Q: What surface does this minibinder cover on its target, a lambda phage tail tube protein N-terminal domain-containing protein from Sphingomonadales?

Target: MANVKIGYGAGLWIADDADALTEIAEVISISLPNPQQNDVLATHFKSPGRANEYVPGLIDNGEVTFGINYIAGSATDTLITEALEGGEARDVVVAIPAGATFQYFEYSAIIKGFEKEIPIDDRQTATITMRVNGAVTQSSTNPVTP

Starting binder: SKEELNRLAARGMMMMFDYNNARLEARKKGEPLPQRLRPTLEIRFDKDGDAKEVTFTEEVLPQ

Backbone model:
């Protein structure tokens, strides 16, 4: 039985296939790497026939990486695996404690990676990598309401 | 203090996303990207979900 607390510390929610925001397991870390312009896409730019299969920087606009506690077969495991296989953008909410309340960040993202670390003598963790698809909305009002 | 680290983590997230939003807007308009710095942010949380380490760096890109 889980103890559900309003105002629980840092949190991550990702929409499931029914577009319902679903809480992801305990978040251990967040990393926001600097977006990069990818020169490899530039070599394919302006292919004959004006094929725009590659748009520089469209796929490189901001990645967010989350470290989480990993439990194989959990709802989190299933959700992220399906998101990675589907490749469609999903709604994401991040909550960070900020004094008396939380700061919330809402965005759409494409899940690009789900890397698991399963050491013999340590807790299991995983890394979720997602590419931010569009602008991020910031709010002090919890967008994840039942 | 945890409260100070949490506020720093929230501010860091806001700054990074503001930077990304500015890059998105420049790209939509076909304008040059705001580039001379490569900002990064890493936040580690304790078991209660409070920030315990916040690292923000800006790497100056070579001329």
């Amino acid at each position: 039985m889980a103890n559900v607390k309003i105002g629980y510390g840092a949190g991550l929610w990702i929409a499931d296939d029914a577009d319902a925001l679903t809480e992801i397991a305990e978040v251990i870390s967040i990393s926001l790497p600097n977006p990069q312009q990818n020169d490899v896409l530039a070599t394919h730019f302006k292919s004959p026939g004006r094929a725009n299969e590659y748009v520089p920087g469209l796929i490189d606009n901001g990645e967010v990486t989350f470290g989480i506690n990993y439990i194989a077969g959990s709802a989190t495991d299933t959700l992220i695996t399906e998101a990675l296989e589907g490749g469609e953008a999903r709604d994401v909410v991040v909550a960070i404690p900020a004094g008396a309340t939380f700061q919330y960040f809402e965005y759409s993202a494409i899940i690009k990676g789900f890397e698991k670390e399963i050491p013999i003598d340590d807790r299991q963790t995983a890394t979720i990598t997602m590419r931010v698809n569009g602008a991020v909305t910031q709010s002090s009002t919890n967008p994840v309401t039942p | 203090s945890k409260e100070e680290l949490n506020r720093l983590a929230a501010r860091g997230m806001m700054m990074m996303f503001d930077y990304n939003n500015a890059r998105l807007e420049a790209r939509k308009k076909g304008e040059p990207l705001p580039q001379r710095l490569r900002p990064t942010l890493e936040i580690r949380f304790d078991k209660d979900g409070d920030a315990k380490e916040v690292t923000f760096t800006e790497e100056v890109l070579p001329q």

A: It covers a strand edge and the hydrophobic patch beside it. A binder strand pairs with target Ile28, Ile30 and Leu32, while a helix lies across target Leu32, Val64 and Phe105. All structures and binding outcomes here are computational predictions, not measurements.

Q: What about changing binder leucine 37 to histidine and phenylalanine 45 to alanine?

A: Leu37 has no steady contact, while Phe45 nestles against target Ala10, Val27 through Ile30, and Ile96. Predicted binding is greatly reduced, with no reliable placement. Losing the ring probably leaves that patch uncovered.

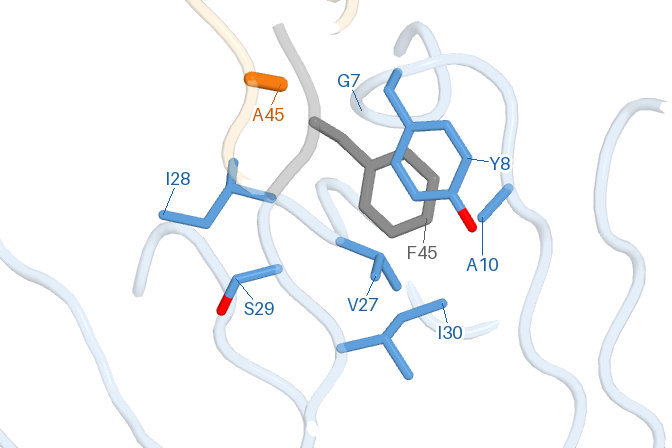
Phenylalanine 45 to alanine near target Ala10 and Ile30, with the old side chain gray, the new orange and the target blue. Throughout, dashed lines are the polar contacts of just the one model drawn; the text follows the consensus of the predictions, so the two can differ.

Q: And methionine 13 to phenylalanine, methionine 14 to valine and proline 39 to alanine?

A: Both methionines touch target Phe105, and Pro39 meets target Asn34. Computed binding drops sharply, leaving no convincing complex. Stiffer side chains may fit poorly around Phe105.

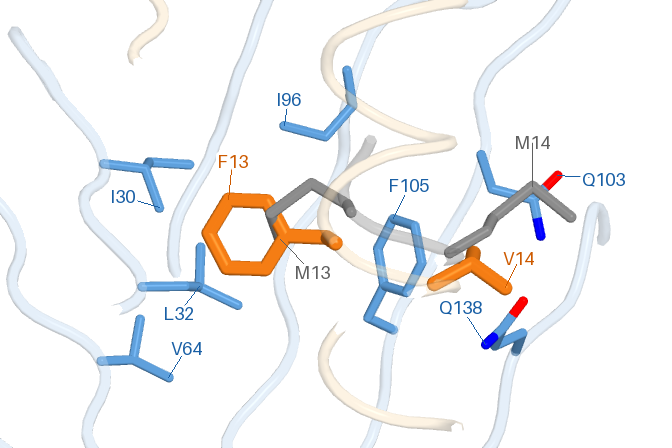
Methionine 13 to phenylalanine and methionine 14 to valine, overlaid near target Phe105.

Q: Phenylalanine 17 to leucine, with leucine 41 to phenylalanine?

A: Phe17 sits among target Leu32, Val64, Phe105, Tyr107 and Val136, and Leu41 also touches Leu32. The calculation strongly disfavors this design and cannot place it confidently. Leucine may underfill the pocket, or the new ring may crowd the strand.

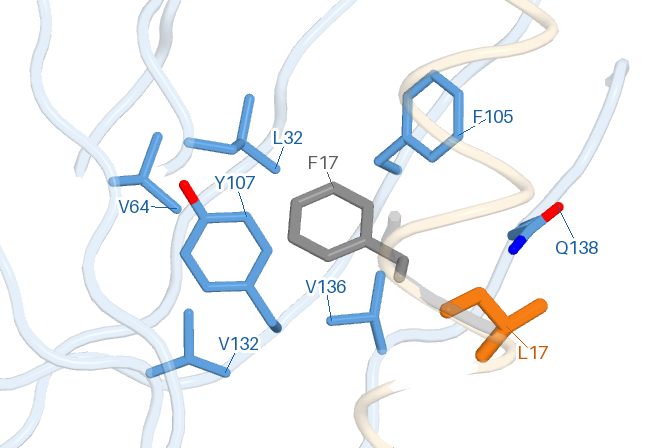
Phenylalanine 17 to leucine, overlaid near target Val64 and Phe105.

Q: How about leucine 24 to tyrosine and proline 39 to methionine?

A: Leu24, on the helix, touches target Asn61, Gly134 and Ala135, and Pro39 touches target Asn34. Predicted binding is improved, making this the best design so far and the base for further changes. Tyr24 also reaches target Ile59, whereas Met39 only grazes the target, so the larger ring is the likelier cause.

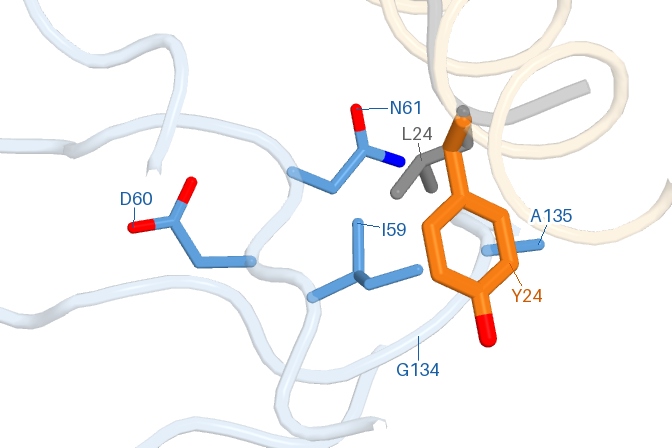
Leucine 24 to tyrosine, near target Ile59 and Asn61.

Q: Methionine 14 to isoleucine and glutamate 42 to tyrosine?

A: Met14 contacts target Gln103, Phe105 and Gln138, and Glu42 brushes target Ile30 and Ser31. Predicted binding is essentially unchanged, so neither is kept. Ile14 retains the packing without the hydrogen bond to Gln138, and Tyr42 meets target Ser29, perhaps offsetting small losses.

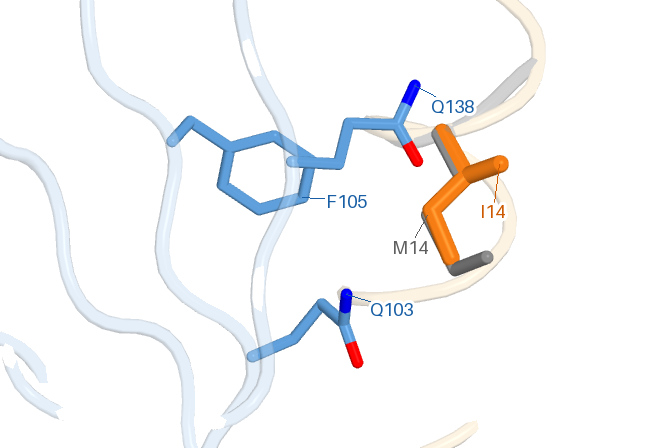
Methionine 14 to isoleucine, overlaid near target Phe105 and Gln138.

Q: Arginine 27 to leucine, leucine 41 to asparagine, phenylalanine 45 to glutamate and leucine 61 to alanine?

A: Arg27 contacts target Ile59 and Asp60, Leu41 and Phe45 grip the strand edge, and Leu61 grazes target Gln36. Predicted affinity is far lower, with no dependable pose. Polar groups at 41 and 45 probably suit their hydrophobic surroundings badly.

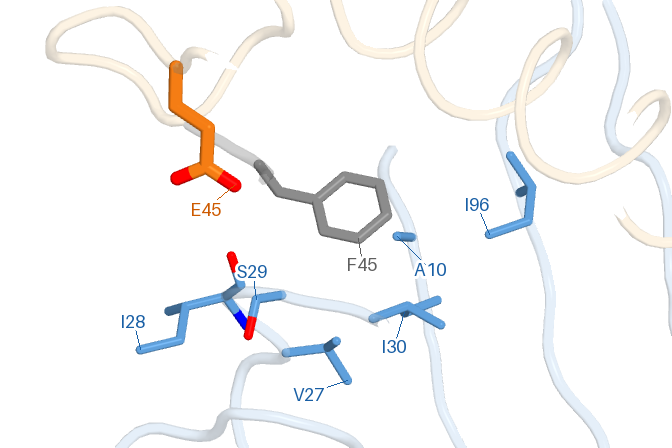
Phenylalanine 45 to glutamate, overlaid near target Ile30 and Ile96.

Q: Arginine 23 to glutamine, tyrosine 24 to alanine, glutamate 25 to arginine and arginine 27 to glycine?

A: Arg23 forms a salt bridge with target Asp39, Tyr24 and Arg27 share target Ile59, and Glu25 skims target Ala135. Computed binding goes down. Ala24 just reaches target Asn61 and the others lose contact, suggesting this end of the helix loosens its hold.

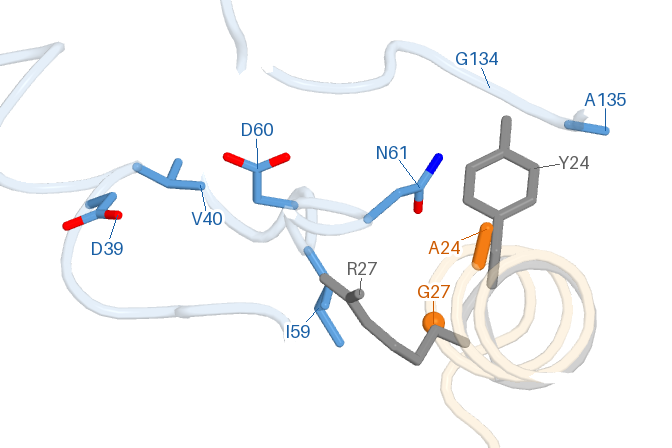
Tyrosine 24 to alanine and arginine 27 to glycine, near target Ile59.

Q: Arginine 23 to methionine, leucine 37 to isoleucine and aspartate 46 to glutamate?

A: Arg23 has its salt bridge, Leu37 now makes a backbone hydrogen bond to target Gln36, and Asp46 has no stable partner. The design is predicted to bind much more weakly. None of the replacements holds a contact. The lost bridge may matter, but the previous design loses it at less cost, so the explanation is incomplete.

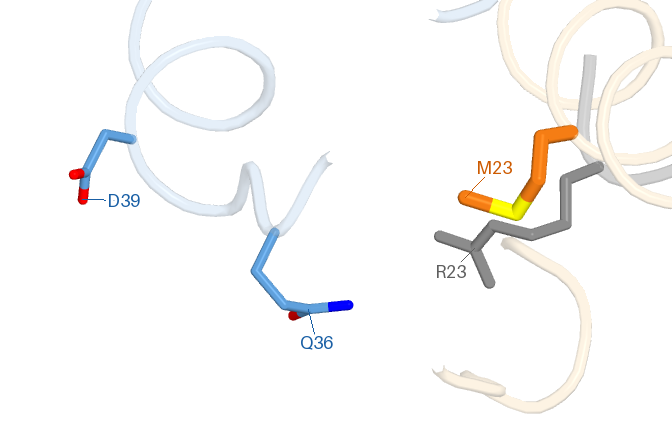
Arginine 23 to methionine, near target Gln36 and Asp39.

Q: Phenylalanine 17 to leucine, arginine 38 to phenylalanine and glycine 49 to alanine?

A: Phe17 fills its pocket, Arg38 touches target Asn34, and Gly49 pairs backbones with target Ala10. Predicted binding falls steeply, and placement is uncertain. Both designs with Leu17 behave alike, hinting that the pocket needs the ring.

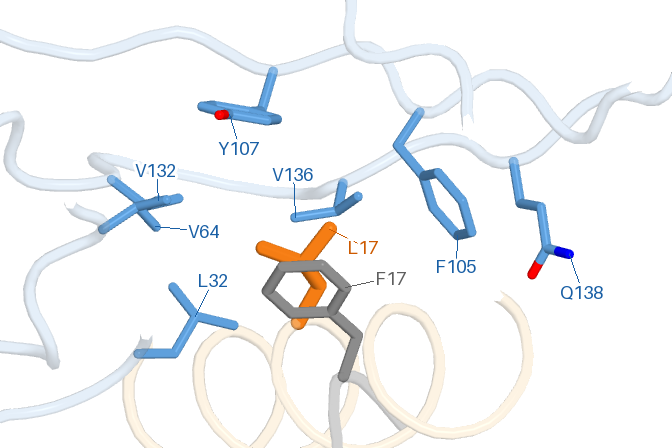
Phenylalanine 17 to leucine, near target Leu32 and Val136.

Q: Methionine 13 to leucine, arginine 23 to histidine, leucine 41 to aspartate and glutamate 42 to isoleucine?

A: Their target partners include Phe105, Asp39, Leu32 and, faintly, Ser31, respectively. The calculation heavily disfavors the design, finding no trustworthy arrangement. A charge against Leu32 is one plausible cause.

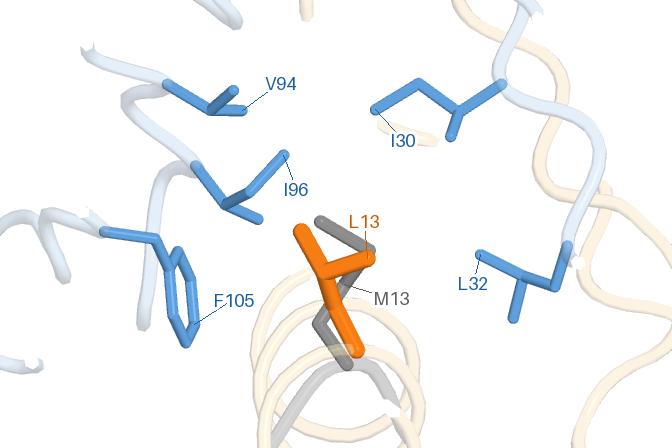
Methionine 13 to leucine, near target Ile96 and Phe105.

Q: Methionine 14 to arginine, tyrosine 24 to isoleucine and methionine 39 to glutamine?

A: Met14 covers target Gln103, Phe105 and Gln138, Tyr24 spans target Ile59 and Gly134, and Met39 makes only glancing contact. Predicted affinity is much lower. Arg14 keeps only Gln138 and Ile24 only Gly134, so lost packing is the likely reason.

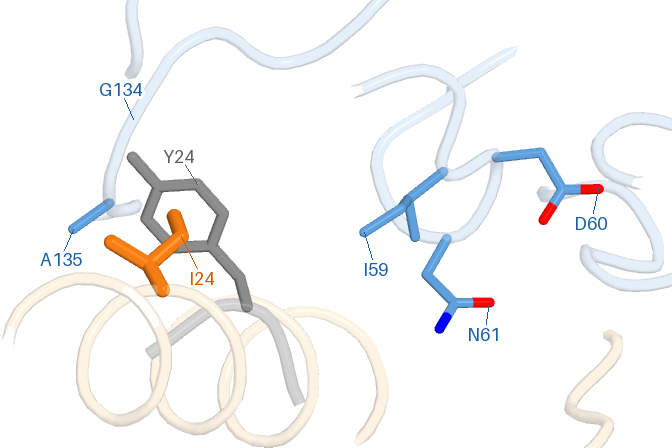
Tyrosine 24 to isoleucine, near target Ile59 and Gly134.

Q: Asparagine 6 to phenylalanine, arginine 23 to leucine, tyrosine 24 to asparagine and arginine 38 to leucine?

A: In order, their target contacts include Pro97, Asp39, Gly134 and Asn34. Computed binding goes far down. Phe6 adds target Gly9 and Asn24 hydrogen-bonds to target Asn61, apparently too little to replace the salt bridge and the tyrosine's packing.

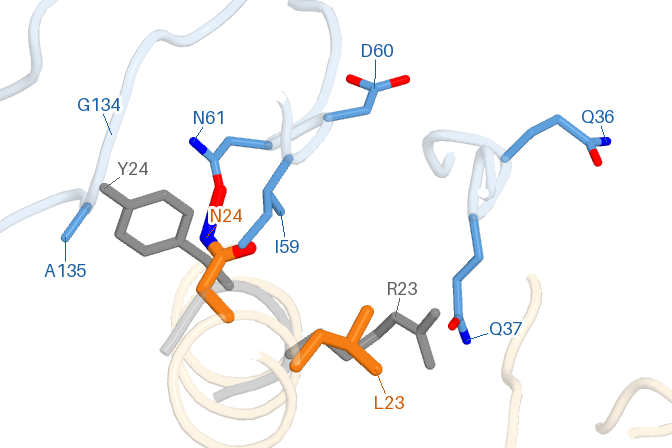
Tyrosine 24 to asparagine and arginine 23 to leucine, near target Gln36 and Asn61.

Q: Arginine 7 to methionine, leucine 8 to alanine and arginine 27 to leucine?

A: Arg7 touches target Ala98, Leu8 has no steady partner, and Arg27 meets target Ile59 and the Asp60 backbone. This design is predicted to bind more tightly, and all three changes carry forward. Met7 keeps Ala98, while Leu27 rests against target Ala42 and Ile59, which may prefer a nonpolar neighbor.

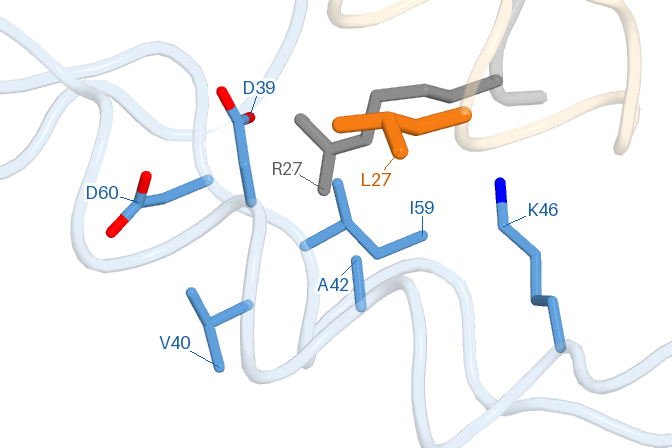
Arginine 27 to leucine, near target Ala42 and Ile59.

Q: Methionine 7 to lysine, methionine 14 to arginine, methionine 15 to leucine and tyrosine 24 to isoleucine?

A: Met7, Met14 and Tyr24 touch target Ala98, Phe105 and Ile59, among others, while Met15 has no lasting contact. Predicted binding is greatly reduced. Again Arg14 leaves Phe105, Ile24 packs sparsely and binder Asp18 loses its hydrogen bond to target Gln138, implicating this recurring pair of changes.

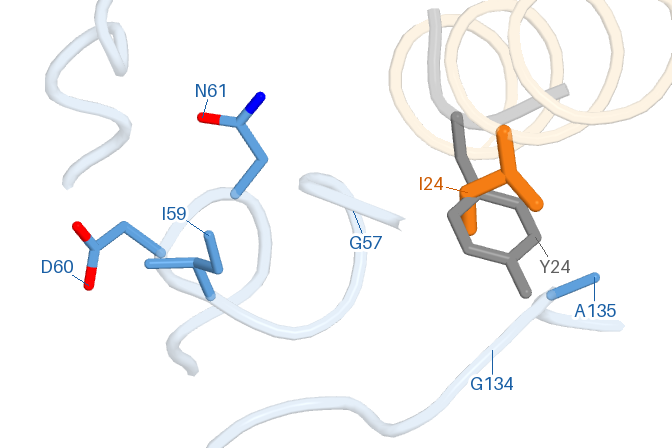
Tyrosine 24 to isoleucine, near target Gly134 and Ala135.

Q: Leucine 5 to alanine, asparagine 20 to histidine, threonine 40 to phenylalanine and aspartate 50 to asparagine?

A: Asn20 touches target Pro35, and the others make little or no contact. Predicted affinity is higher, and this becomes the best design so far. His20 lies against target Val132 and hydrogen-bonds to the backbones of target Gly62 and Gly134. Its ring, with two nitrogens, probably helps by bridging these loops.

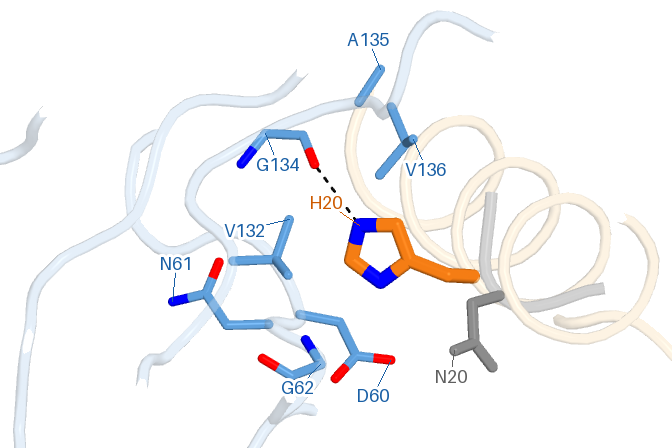
Asparagine 20 to histidine, near target Gly62, Val132 and Gly134.

Q: Tyrosine 24 to serine, leucine 41 to isoleucine and isoleucine 43 to aspartate?

A: Tyr24 covers target Gly134 and Ala135, while Leu41 and Ile43 pair with target Leu32 and Ile30. Computed binding drops sharply, without a credible pose. Aspartate, charged and a poor strand former, may disrupt the pairing.

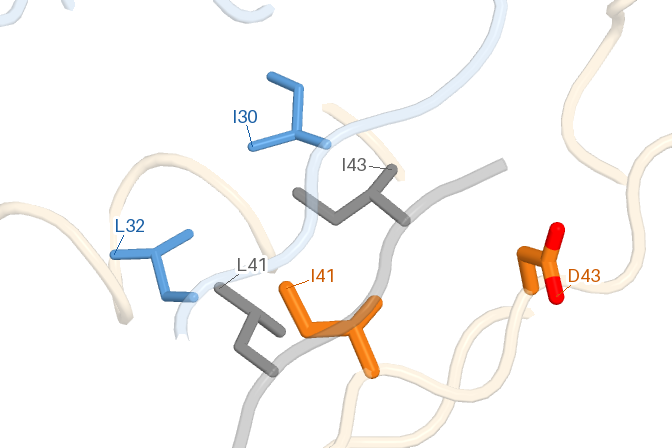
Isoleucine 43 to aspartate and leucine 41 to isoleucine, overlaid near target Ile30 and Leu32.

Q: Which design is best overall?

A: The one carrying Ala5, Met7, Ala8, His20, Tyr24, Leu27, Met39, Phe40 and Asn50. Its predicted binding is far better than the start's, with a confidently modelled interface.

Final binder: SKEEANMAAARGMMMMFDYHNARYEALKKGEPLPQRLRMFLEIRFDKDGNAKEVTFTEEVLPQ

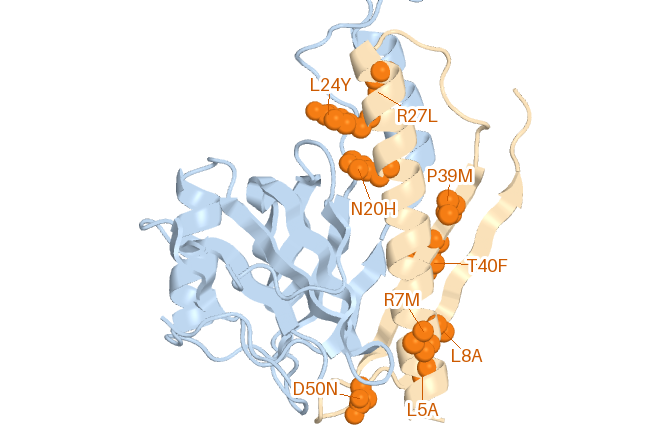
The final complex, target pale blue and binder pale orange, with changed side chains as orange spheres.

Q: What does this target want from a binder?

A: The predictions favor a hydrophobic strand, with Leu41, Ile43 and aromatic Phe45 paired along the target's edge. On the helix they favor Phe17 in the pocket, nonpolar side chains at 13 and 14 over target Phe105, and Asp18 and Asn21 hydrogen-bonding to target Gln138 and Val136. Toward the target's loops, they favor histidine at 20, arginine at 23, tyrosine at 24 and leucine at 27. In the final model, Arg23 pairs with target Asp60, and Leu27 touches target Tyr54 and Asp60.

They disfavor designs that shrink 17, 24 or 45, put polar groups at 41, 43 or 45, or place arginine at 14. Because every design combines changes, each position's role remains an inference.